# Fitting a nanobody to an Mrr-like N-terminal domain

Let's begin with the surface our nanobody covers. It is a mostly helical patch, with a tryptophan and neighbouring tyrosines at its heart and with loops and arginines around the edges. It belongs to our target, a bacterial restriction system protein containing an Mrr-like N-terminal domain. Every structure and binding effect I describe is computed, not measured.

Here is the target: MPIPDYQTLMLPLLRLAGDAQEHRFRDAVEQLAVEFGISDEERSAMLPSGTAPLFDNRVGWARTYLKQAALIESRKRGVFRITPTGAELLSKNPSPLLSHNLSLP

And here is the starting nanobody: EVQLVESGGGVVQPGGSLRLSCAASGFTISENPLYWYRQAAGIERELIASIGFEDLTYYVDSVKGRFTISRDNSENTMYLQMNSLRAEDTGLYYCAALQLIEDDGDLEAVDYWGQGTLVTVSS

Predicted structure:
């Protein structure tokens, strides 16, 4: 199974933050890897440039665009949390293809 | 050490064009978000354009249709093509970059800033 694209990861990442607690990016990557059944071999797969693991990179892009859409925020280095806007969106039980409908800043 | 170096600023008449460059060293532009910000006198620095995953672009309404952000990965350089310039486009233009994945695993609004290049649009 191919590693999910960042669009596929956006709603799961937002849902992970849905407890309104602070979350570390590294912890979120591990939790999503478990959720999507990403094997150790798949976790070690790198970008063509060799600079970063592919899965980690895609979760990073998912976080970037959730933050750009103001659905999550960061008040201190290393952590993020859902915003009221993000929580409201989750209460609507949105489609898994959320990124196609997000407004970018 | 990461460096972002802007160039291409200058004085231009309204309706004119300029192309800004941002040369990166110590940083691979192809795998990370890149930004252009501008700062007019007495105003906070504002995001005006970004380029991200697979060259997905964003522009604020005031520049949309007039400015084009792009990058050349082989030269590790980002560009801002500015057409139909107006007096209100006058300001200091900064390139900025975010390291998407770093040792501490954090994303900030931006991690690296250039020194800025001045654009003056005067009649």
């Amino acid at each position: 199974m191919p590693i999910p694209d960042y669009q596929t990861l956006m709603l799961p990442l937002l849902r992970l933050a849905g407890d309104a607690q602070e979350h570390r990016f590294r912890d979120a990557v591990e939790q999503l890897a478990v959720e999507f059944g990403i094997s150790d071999e798949e976790r070690s797969a790198m970008l063509p440039s060799g600079t970063a693991p592919l899965f980690d990179n895609r979760v990073g892009w998912a976080r970037t665009y959730l933050k750009q859409a103001a659905l999550i925020e960061s008040r201190k280095r290393g952590v993020f949390r859902i915003t009221p806007t993000g929580a409201e969106l989750l209460s609507k039980n949105p489609s898994p293809l959320l990124s196609h409908n997000l407004s970018l800043p | 050490e990461v460096q972002l170096v802007e160039s291409g600023g200058g004085v231009v008449q309204p309706g004119g064009s300029l192309r800004l460059s941002c040369a990166a060293s110590g940083f691979t532009i192809s795998e990370n978000p890149l930004y252009w910000y501008r700062q007019a006198a007495g105003i906070e620095r504002e995001l005006i354009a970004s380029i991200g995953f697979e060259d997905l672009t964003y522009y604020v309404d005031s520049v949309k249709g007039r400015f084009t952000i792009s990058r050349d990965n082989s030269e590790n350089t980002m560009y801002l093509q500015m057409n139909s310039l107006r007096a209100e486009d006058t300001g200091l233009y900064y390139c900025a970059a975010l390291q998407l994945i770093e040792d501490d695993g954090d994303l900030e609004a931006v991690d690296y800033w250039g020194q800025g290049t001045l654009v003056t649009v005067s009649s």

Numbering runs sequentially along each chain, without an antibody scheme. At the outset, the binder's CDR1 loop places Glu31 by target Ser49 and Pro33 against target Trp61. In CDR2, Phe53 meets target Tyr6 and Trp61. CDR3 lays Leu100 over target Gly60 and Trp61, then reaches toward target Phe25 and Arg77.

Each candidate is built on the best design so far, which I call the baseline, and compared with it. Mutations are always in the binder.

## 1. P33F, F53L, I101V and D111K

The P33F, F53L, I101V and D111K variant is predicted to engage the target far more strongly than the starting design. In CDR1, Phe33 reaches target Tyr6, Trp61, Tyr65 and Leu104, while CDR2's Leu53 keeps Tyr6 and Trp61. In CDR3, Val101 gives up its predecessor's contacts and Lys111 only grazes the target.

The whole pose shifts, bringing binder Leu98 onto target Trp61 and giving binder Glu31 a hydrogen bond to the backbone of target Ser49. That reseating may explain the gain, but we cannot credit any one mutation. All four enter the new baseline.

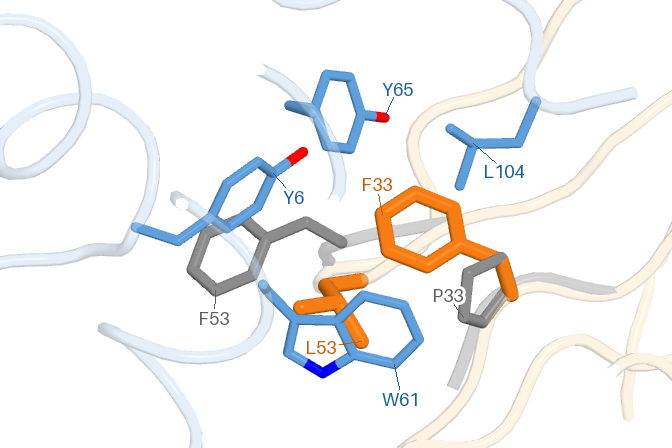
P33F and F53L near target Tyr6, Trp61, Tyr65 and Leu104, with the old binder laid onto the new pose, old side chains gray, new ones orange and target residues blue. Throughout, dashed lines are the polar contacts of just the one model drawn; some don't hold up in repeat predictions, and the text doesn't count them.

## 2. F33W, Y35W, L53I and L100N

Predicted affinity after F33W, Y35W, L53I and L100N stands far below the baseline's. Trp33 trades target Tyr6 and Leu104 for Thr64 and Gln68. Asn100 hydrogen-bonds to target Asn57 but leaves Gly60. Ile53 keeps its partners, and Trp35 in CDR1 hardly reaches the target. An oversized ring or lost hydrophobic cover could be responsible, and we keep the baseline.

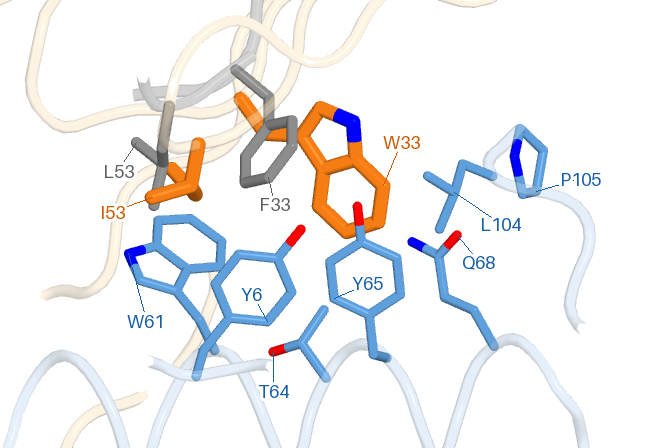
F33W and L53I among target Tyr6, Trp61, Thr64, Tyr65 and Gln68.

## 3. E54K and D106S

Under E54K and D106S, modelled affinity holds steady. Position 54 in CDR2 has little contact with either charge. In CDR3, Ser106 stays against target Phe25 but loses the aspartate's salt bridge to target Arg63 and its hydrogen bond to the Gly78 backbone. Those bonds seem dispensable, unless the lysine compensates. Neither mutation is adopted here.

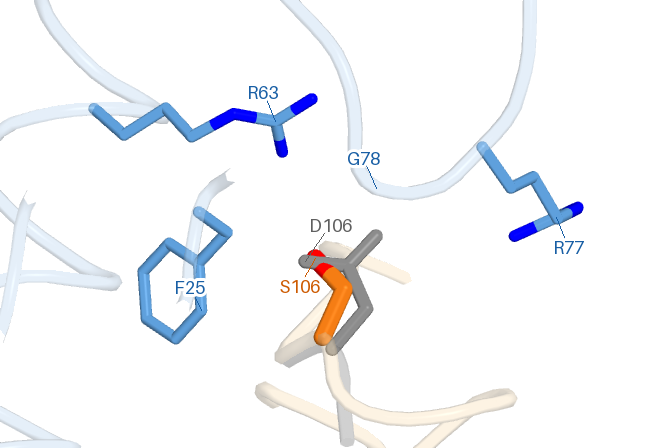
D106S beside target Phe25, Arg63, Arg77 and Gly78.

## 4. F33M

The F33M variant is expected to bind about as strongly as the baseline, which stays. The flexible, nonpolar methionine retains target Trp61 and Tyr65 while letting go of Tyr6 and Leu104. This suggests that the phenylalanine's wider reach adds little.

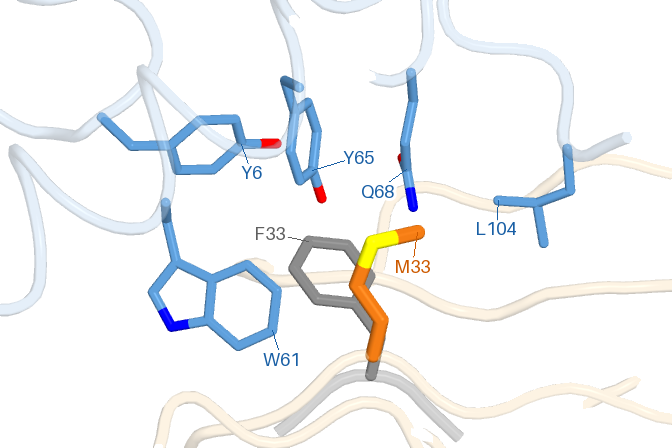
F33M with target Tyr6, Trp61, Tyr65 and Leu104.

## 5. D103E

Computed affinity after D103E stands level with the baseline's. In CDR3, Asp103 forms a salt bridge with target Arg77, whereas the longer glutamate only brushes it. Binder Asp104 picks up the bridge, so one acidic neighbour apparently covers for another. We leave the baseline alone.

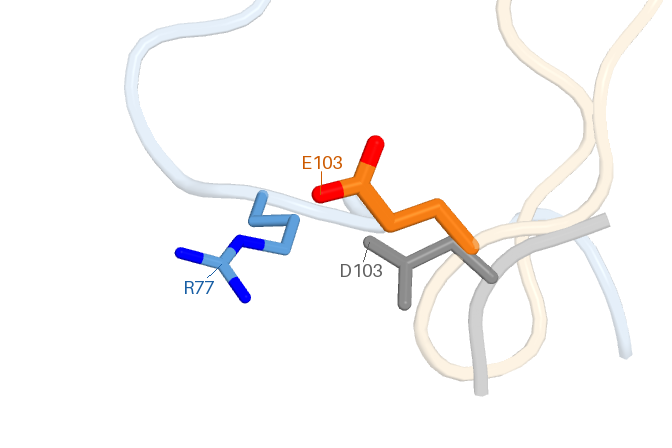
D103E next to target Arg77.

## 6. L100I and D103Y

Under L100I and D103Y, predicted affinity goes down. Isoleucine branches closer to the backbone than leucine, and here it keeps target Trp61 but loses Asn57 and Gly60. Tyr103 rests against target Arg77 without the charge for a salt bridge. Either CDR3 change could carry the cost, and neither goes forward.

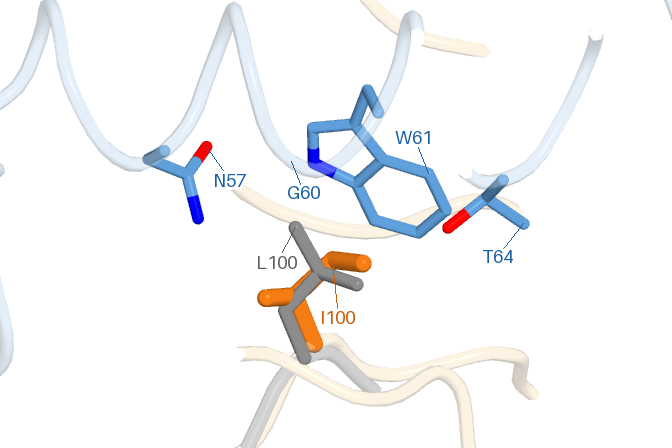
L100I facing target Asn57, Gly60, Trp61 and Thr64.

## 7. Q99P, D103L, G105L and D106R

The Q99P, D103L, G105L and D106R variant is predicted to bind far less strongly than the baseline. It has no reliable placement, so we can reason only from the old contacts. CDR3 loses the acids that pair with target Arg77 and Arg63, and gains a positive charge. Adding proline and removing glycine may also distort the loop. We set it aside.

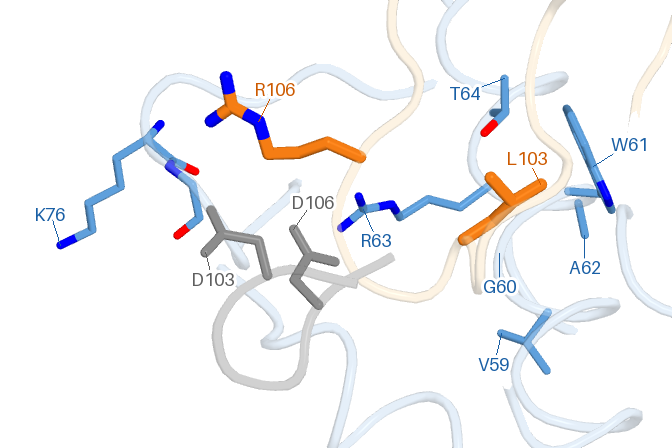
D106R and D103L, with the variant laid onto the earlier pose, near target Arg63, Lys76 and Arg77.

## 8. L53F and L100M

Modelled affinity after L53F and L100M is about level with the baseline's. Phe53 meets target Tyr6 and Trp61 just as leucine does. Met100 loses target Asn57 but still covers Gly60 and Trp61. Both sites seem to accept another hydrophobic side chain of suitable reach, and the baseline stands.

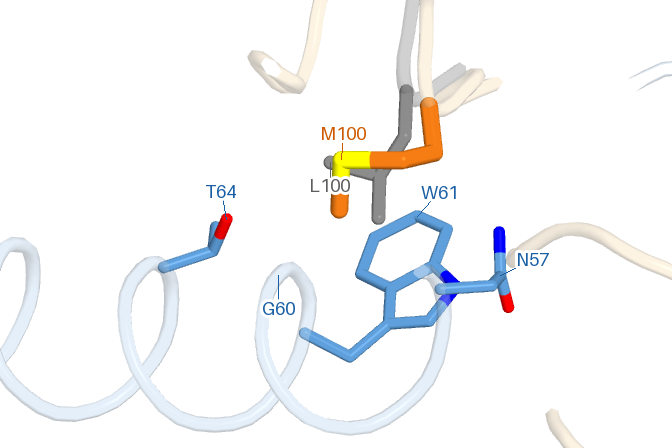
L100M alongside target Asn57, Gly60, Trp61 and Thr64.

## 9. E31D

Under E31D, computed affinity drops sharply. In CDR1, Glu31 hydrogen-bonds to both the side chain and the backbone of target Ser49. Aspartate keeps the side-chain bond and the contact with target Leu47, but loses the backbone bond and the close fit against Ser49. The charge is unchanged and this is the only mutation, so reach is the likely explanation. Glu31 stays.

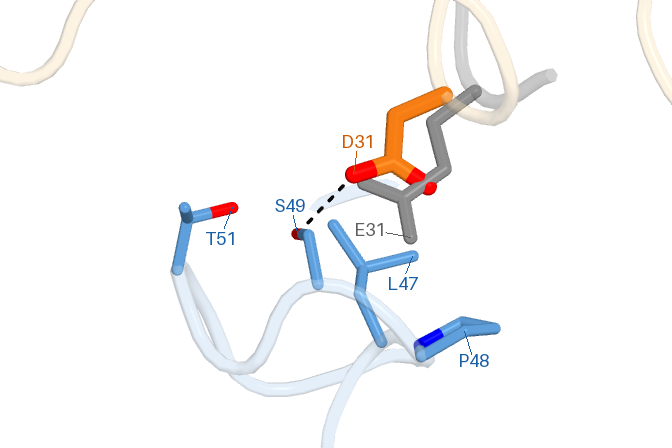
E31D at target Leu47, Pro48, Ser49 and Thr51.

## 10. E31Y, Y35L, D106Q and K111F

The E31Y, Y35L, D106Q and K111F variant is expected to engage the target far more weakly than the baseline. Its pose is too uncertain to read new contacts from. Losing the glutamate that holds target Ser49 is a plausible cause, given E31D, but the acid facing target Arg63 also disappears and two peripheral positions change. We keep none of them.

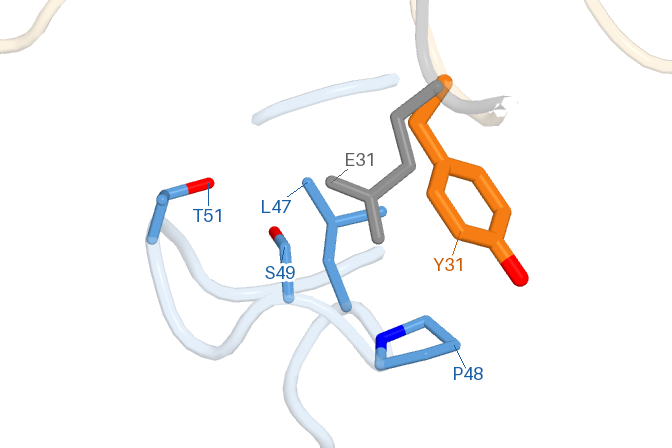
E31Y with target Leu47, Pro48, Ser49 and Thr51.

## 11. L107V

Predicted affinity after L107V roughly matches the baseline's. This shorter CDR3 side chain loses target Asp56 but still meets Phe25, and its backbone keeps a hydrogen bond to target Arg63. Leucine's extra length appears to matter little, though with no gain we retain it.

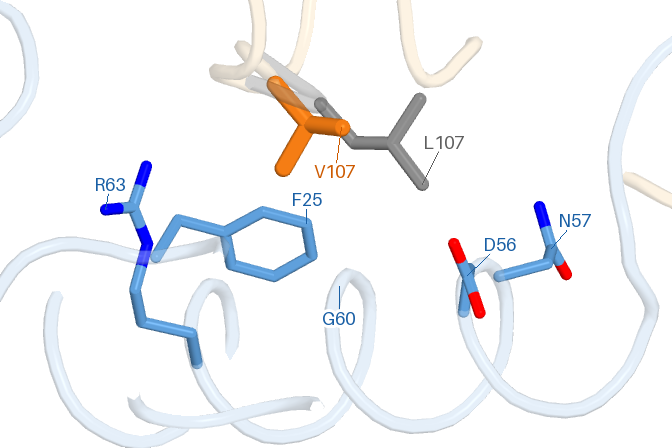
L107V near target Phe25, Asp56 and Arg63.

## 12. L53G and E108Y

Under L53G and E108Y, modelled affinity falls. With no side chain, Gly53 leaves target Trp61 and scarcely reaches Tyr6. In CDR3, Tyr108 makes fuller contact with target Arg77 than glutamate does, but removes a negative charge near the arginines. Lost packing or lost charge could explain the decline, so the baseline is unchanged.

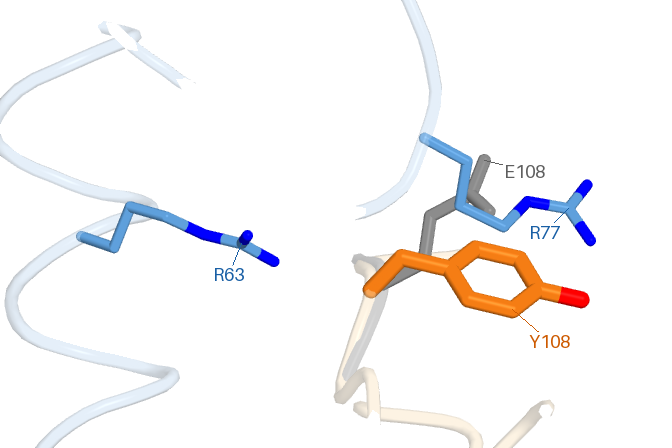
E108Y beside target Arg63 and Arg77.

## 13. D106M and A109K

The D106M and A109K variant is predicted to bind much less strongly than the baseline. Met106 loses the aspartate's polar bonds and moves from target Phe25 toward Arg77. Farther along CDR3, Lys109 loosens alanine's contact with target Thr64. Candidate 3 gives up the same polar bonds without harm, so I suspect bulk or the added positive charge. We discard both mutations.

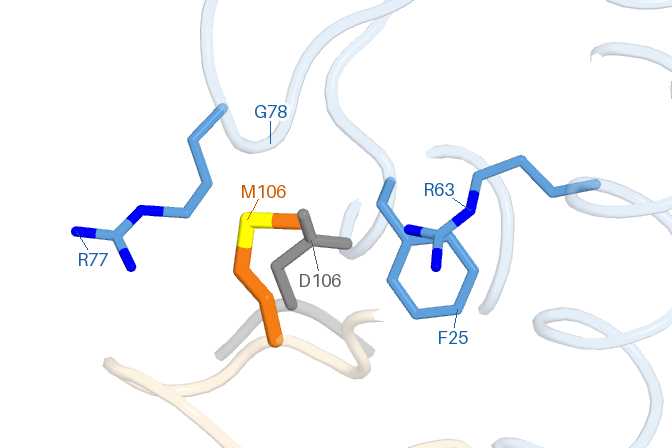
D106M among target Phe25, Arg63, Arg77 and Gly78.

## 14. F33M, Y35M, L98W and L100S

Computed affinity after F33M, Y35M, L98W and L100S lies far below the baseline's. F33M alone is neutral, and position 35 has no lasting target contact, which points tentatively to CDR3. There, Trp98 adds bulk beside target Trp61 and reaches Gln68. Ser100, like the earlier asparagine, bonds to target Asn57 but uncovers Gly60. The baseline remains.

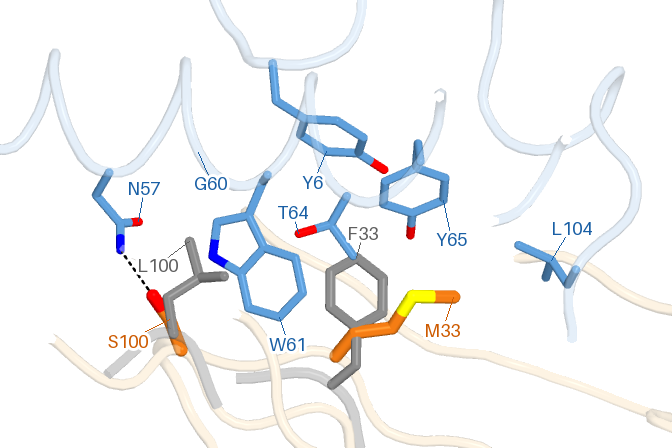
F33M and L100S around target Asn57, Gly60, Trp61, Tyr65 and Leu104.

## 15. F33P and D106S

Under F33P and D106S, predicted affinity goes up. The restored Pro33 touches only target Trp61, while Ser106 keeps target Phe25 and gives up the bonds to Arg63 and Gly78. These reduced contacts don't explain the gain. Proline may steady CDR1, but neither mutation is tested alone. Both enter the new baseline.

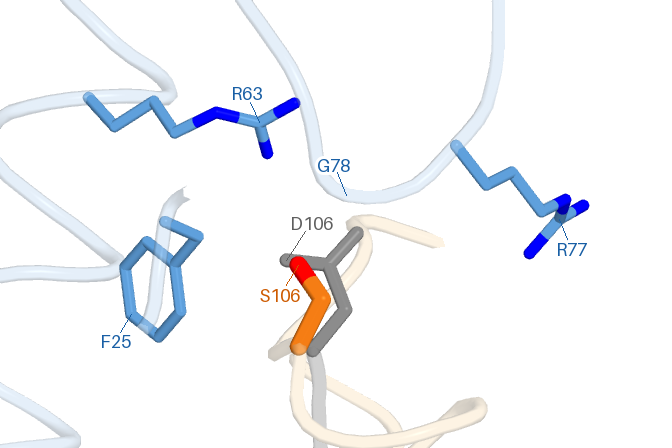
D106S with target Phe25, Arg63, Arg77 and Gly78.

## 16. N32P, L100K, S106P and L107M

The N32P, L100K, S106P and L107M variant is expected to bind far more weakly than this baseline, and it settles into no dependable pose. Lysine puts a charge where Leu100 covers target Gly60 and Trp61, and the new prolines may bend CDR1 and CDR3 unfavourably. We cannot separate those possibilities, and nothing is carried forward.

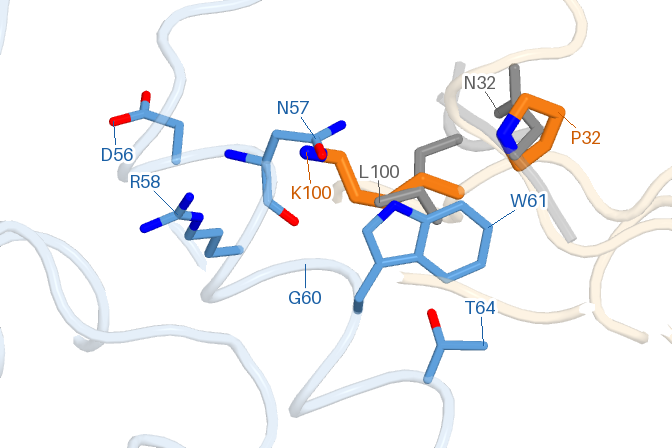
L100K and N32P, with the variant laid onto the earlier pose, near target Asn57, Gly60 and Trp61.

## 17. G105W and S106F

Modelled affinity after G105W and S106F stands far below the baseline's. The backbone of binder Gly105 hydrogen-bonds to target Arg26, whereas Trp105 merely skims Arg24 and Arg26. Phe106 leaves target Phe25 for Arg77 and Gly78, and binder Glu108 loses its bond to the Gly78 backbone. Large rings probably disrupt this stretch of CDR3, so we keep the small residues.

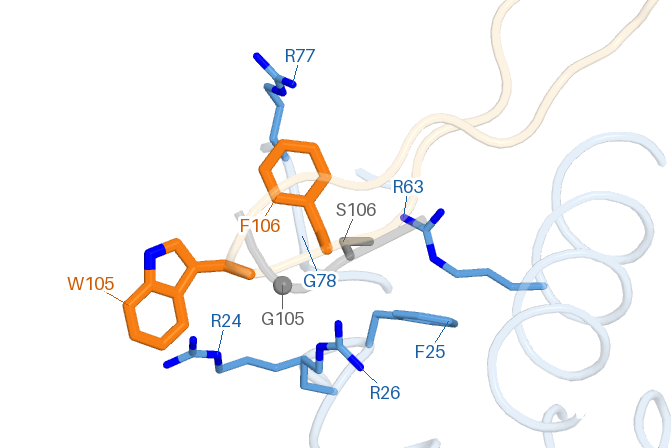
S106F and G105W by target Arg24, Phe25, Arg26, Arg77 and Gly78.

## 18. Q99I

Under Q99I, computed affinity rises. Like glutamine, isoleucine at this CDR3 position only grazes target Trp61, so direct contact doesn't explain the improvement. Binder Ala109 does regain target Thr64, suggesting that the branched side chain helps shape the loop. Ile99 joins the baseline.

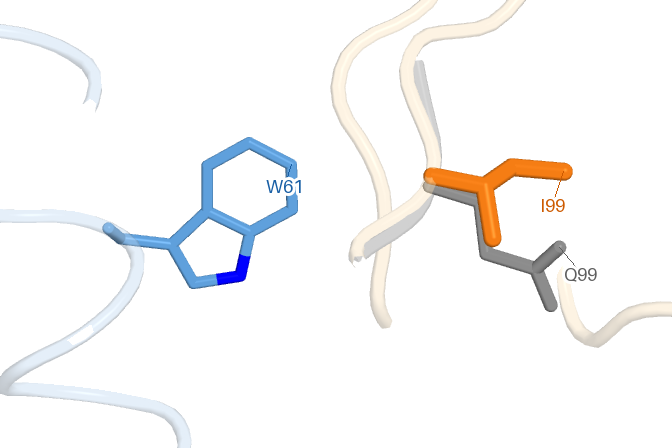
Q99I near target Trp61.

## What this target wants from a binder

Candidate 18 is the best design overall, with predicted binding far stronger than at the start. It carries F53L, Q99I, I101V, D106S and D111K, and position 33 is back to proline.

Here is its sequence: EVQLVESGGGVVQPGGSLRLSCAASGFTISENPLYWYRQAAGIERELIASIGLEDLTYYVDSVKGRFTISRDNSENTMYLQMNSLRAEDTGLYYCAALILVEDDGSLEAVKYWGQGTLVTVSS

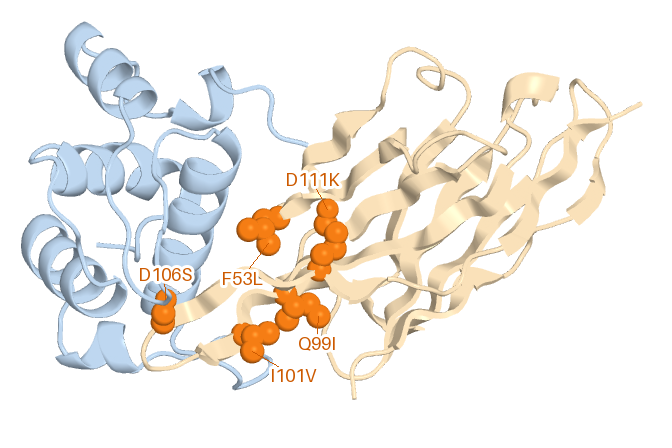
The whole final complex, with the target pale blue, the binder pale orange and side chains that differ from the start as orange spheres.

The predictions favor hydrophobic cover around target Trp61, supplied by binder Pro33, Leu53, Leu98 and Leu100. Position 33 needs no large ring. Phenylalanine at 53 and methionine at 100 are tolerated together, whereas candidates with glycine at 53, or with isoleucine or a polar residue at 100, all fare worse, though always alongside other mutations.

At the edge, the clearest preference is for glutamate at binder position 31, long enough to reach the backbone of target Ser49. Even aspartate is predicted to cost a great deal. In CDR3, the favored design pairs Asp103 with target Arg77 and Glu108 with target Arg63. It keeps Gly105, Ser106 and Ala109 small, sets Leu107 against target Phe25, and benefits from isoleucine at 99.

So the predictions favor a nonpolar centre, a full-length glutamate in CDR1 and acids facing the target's arginines. They lean against adding bulk at binder positions 105 and 106, or positive charge at 100, 106 and 109, with the caution that those warnings come from combined mutations.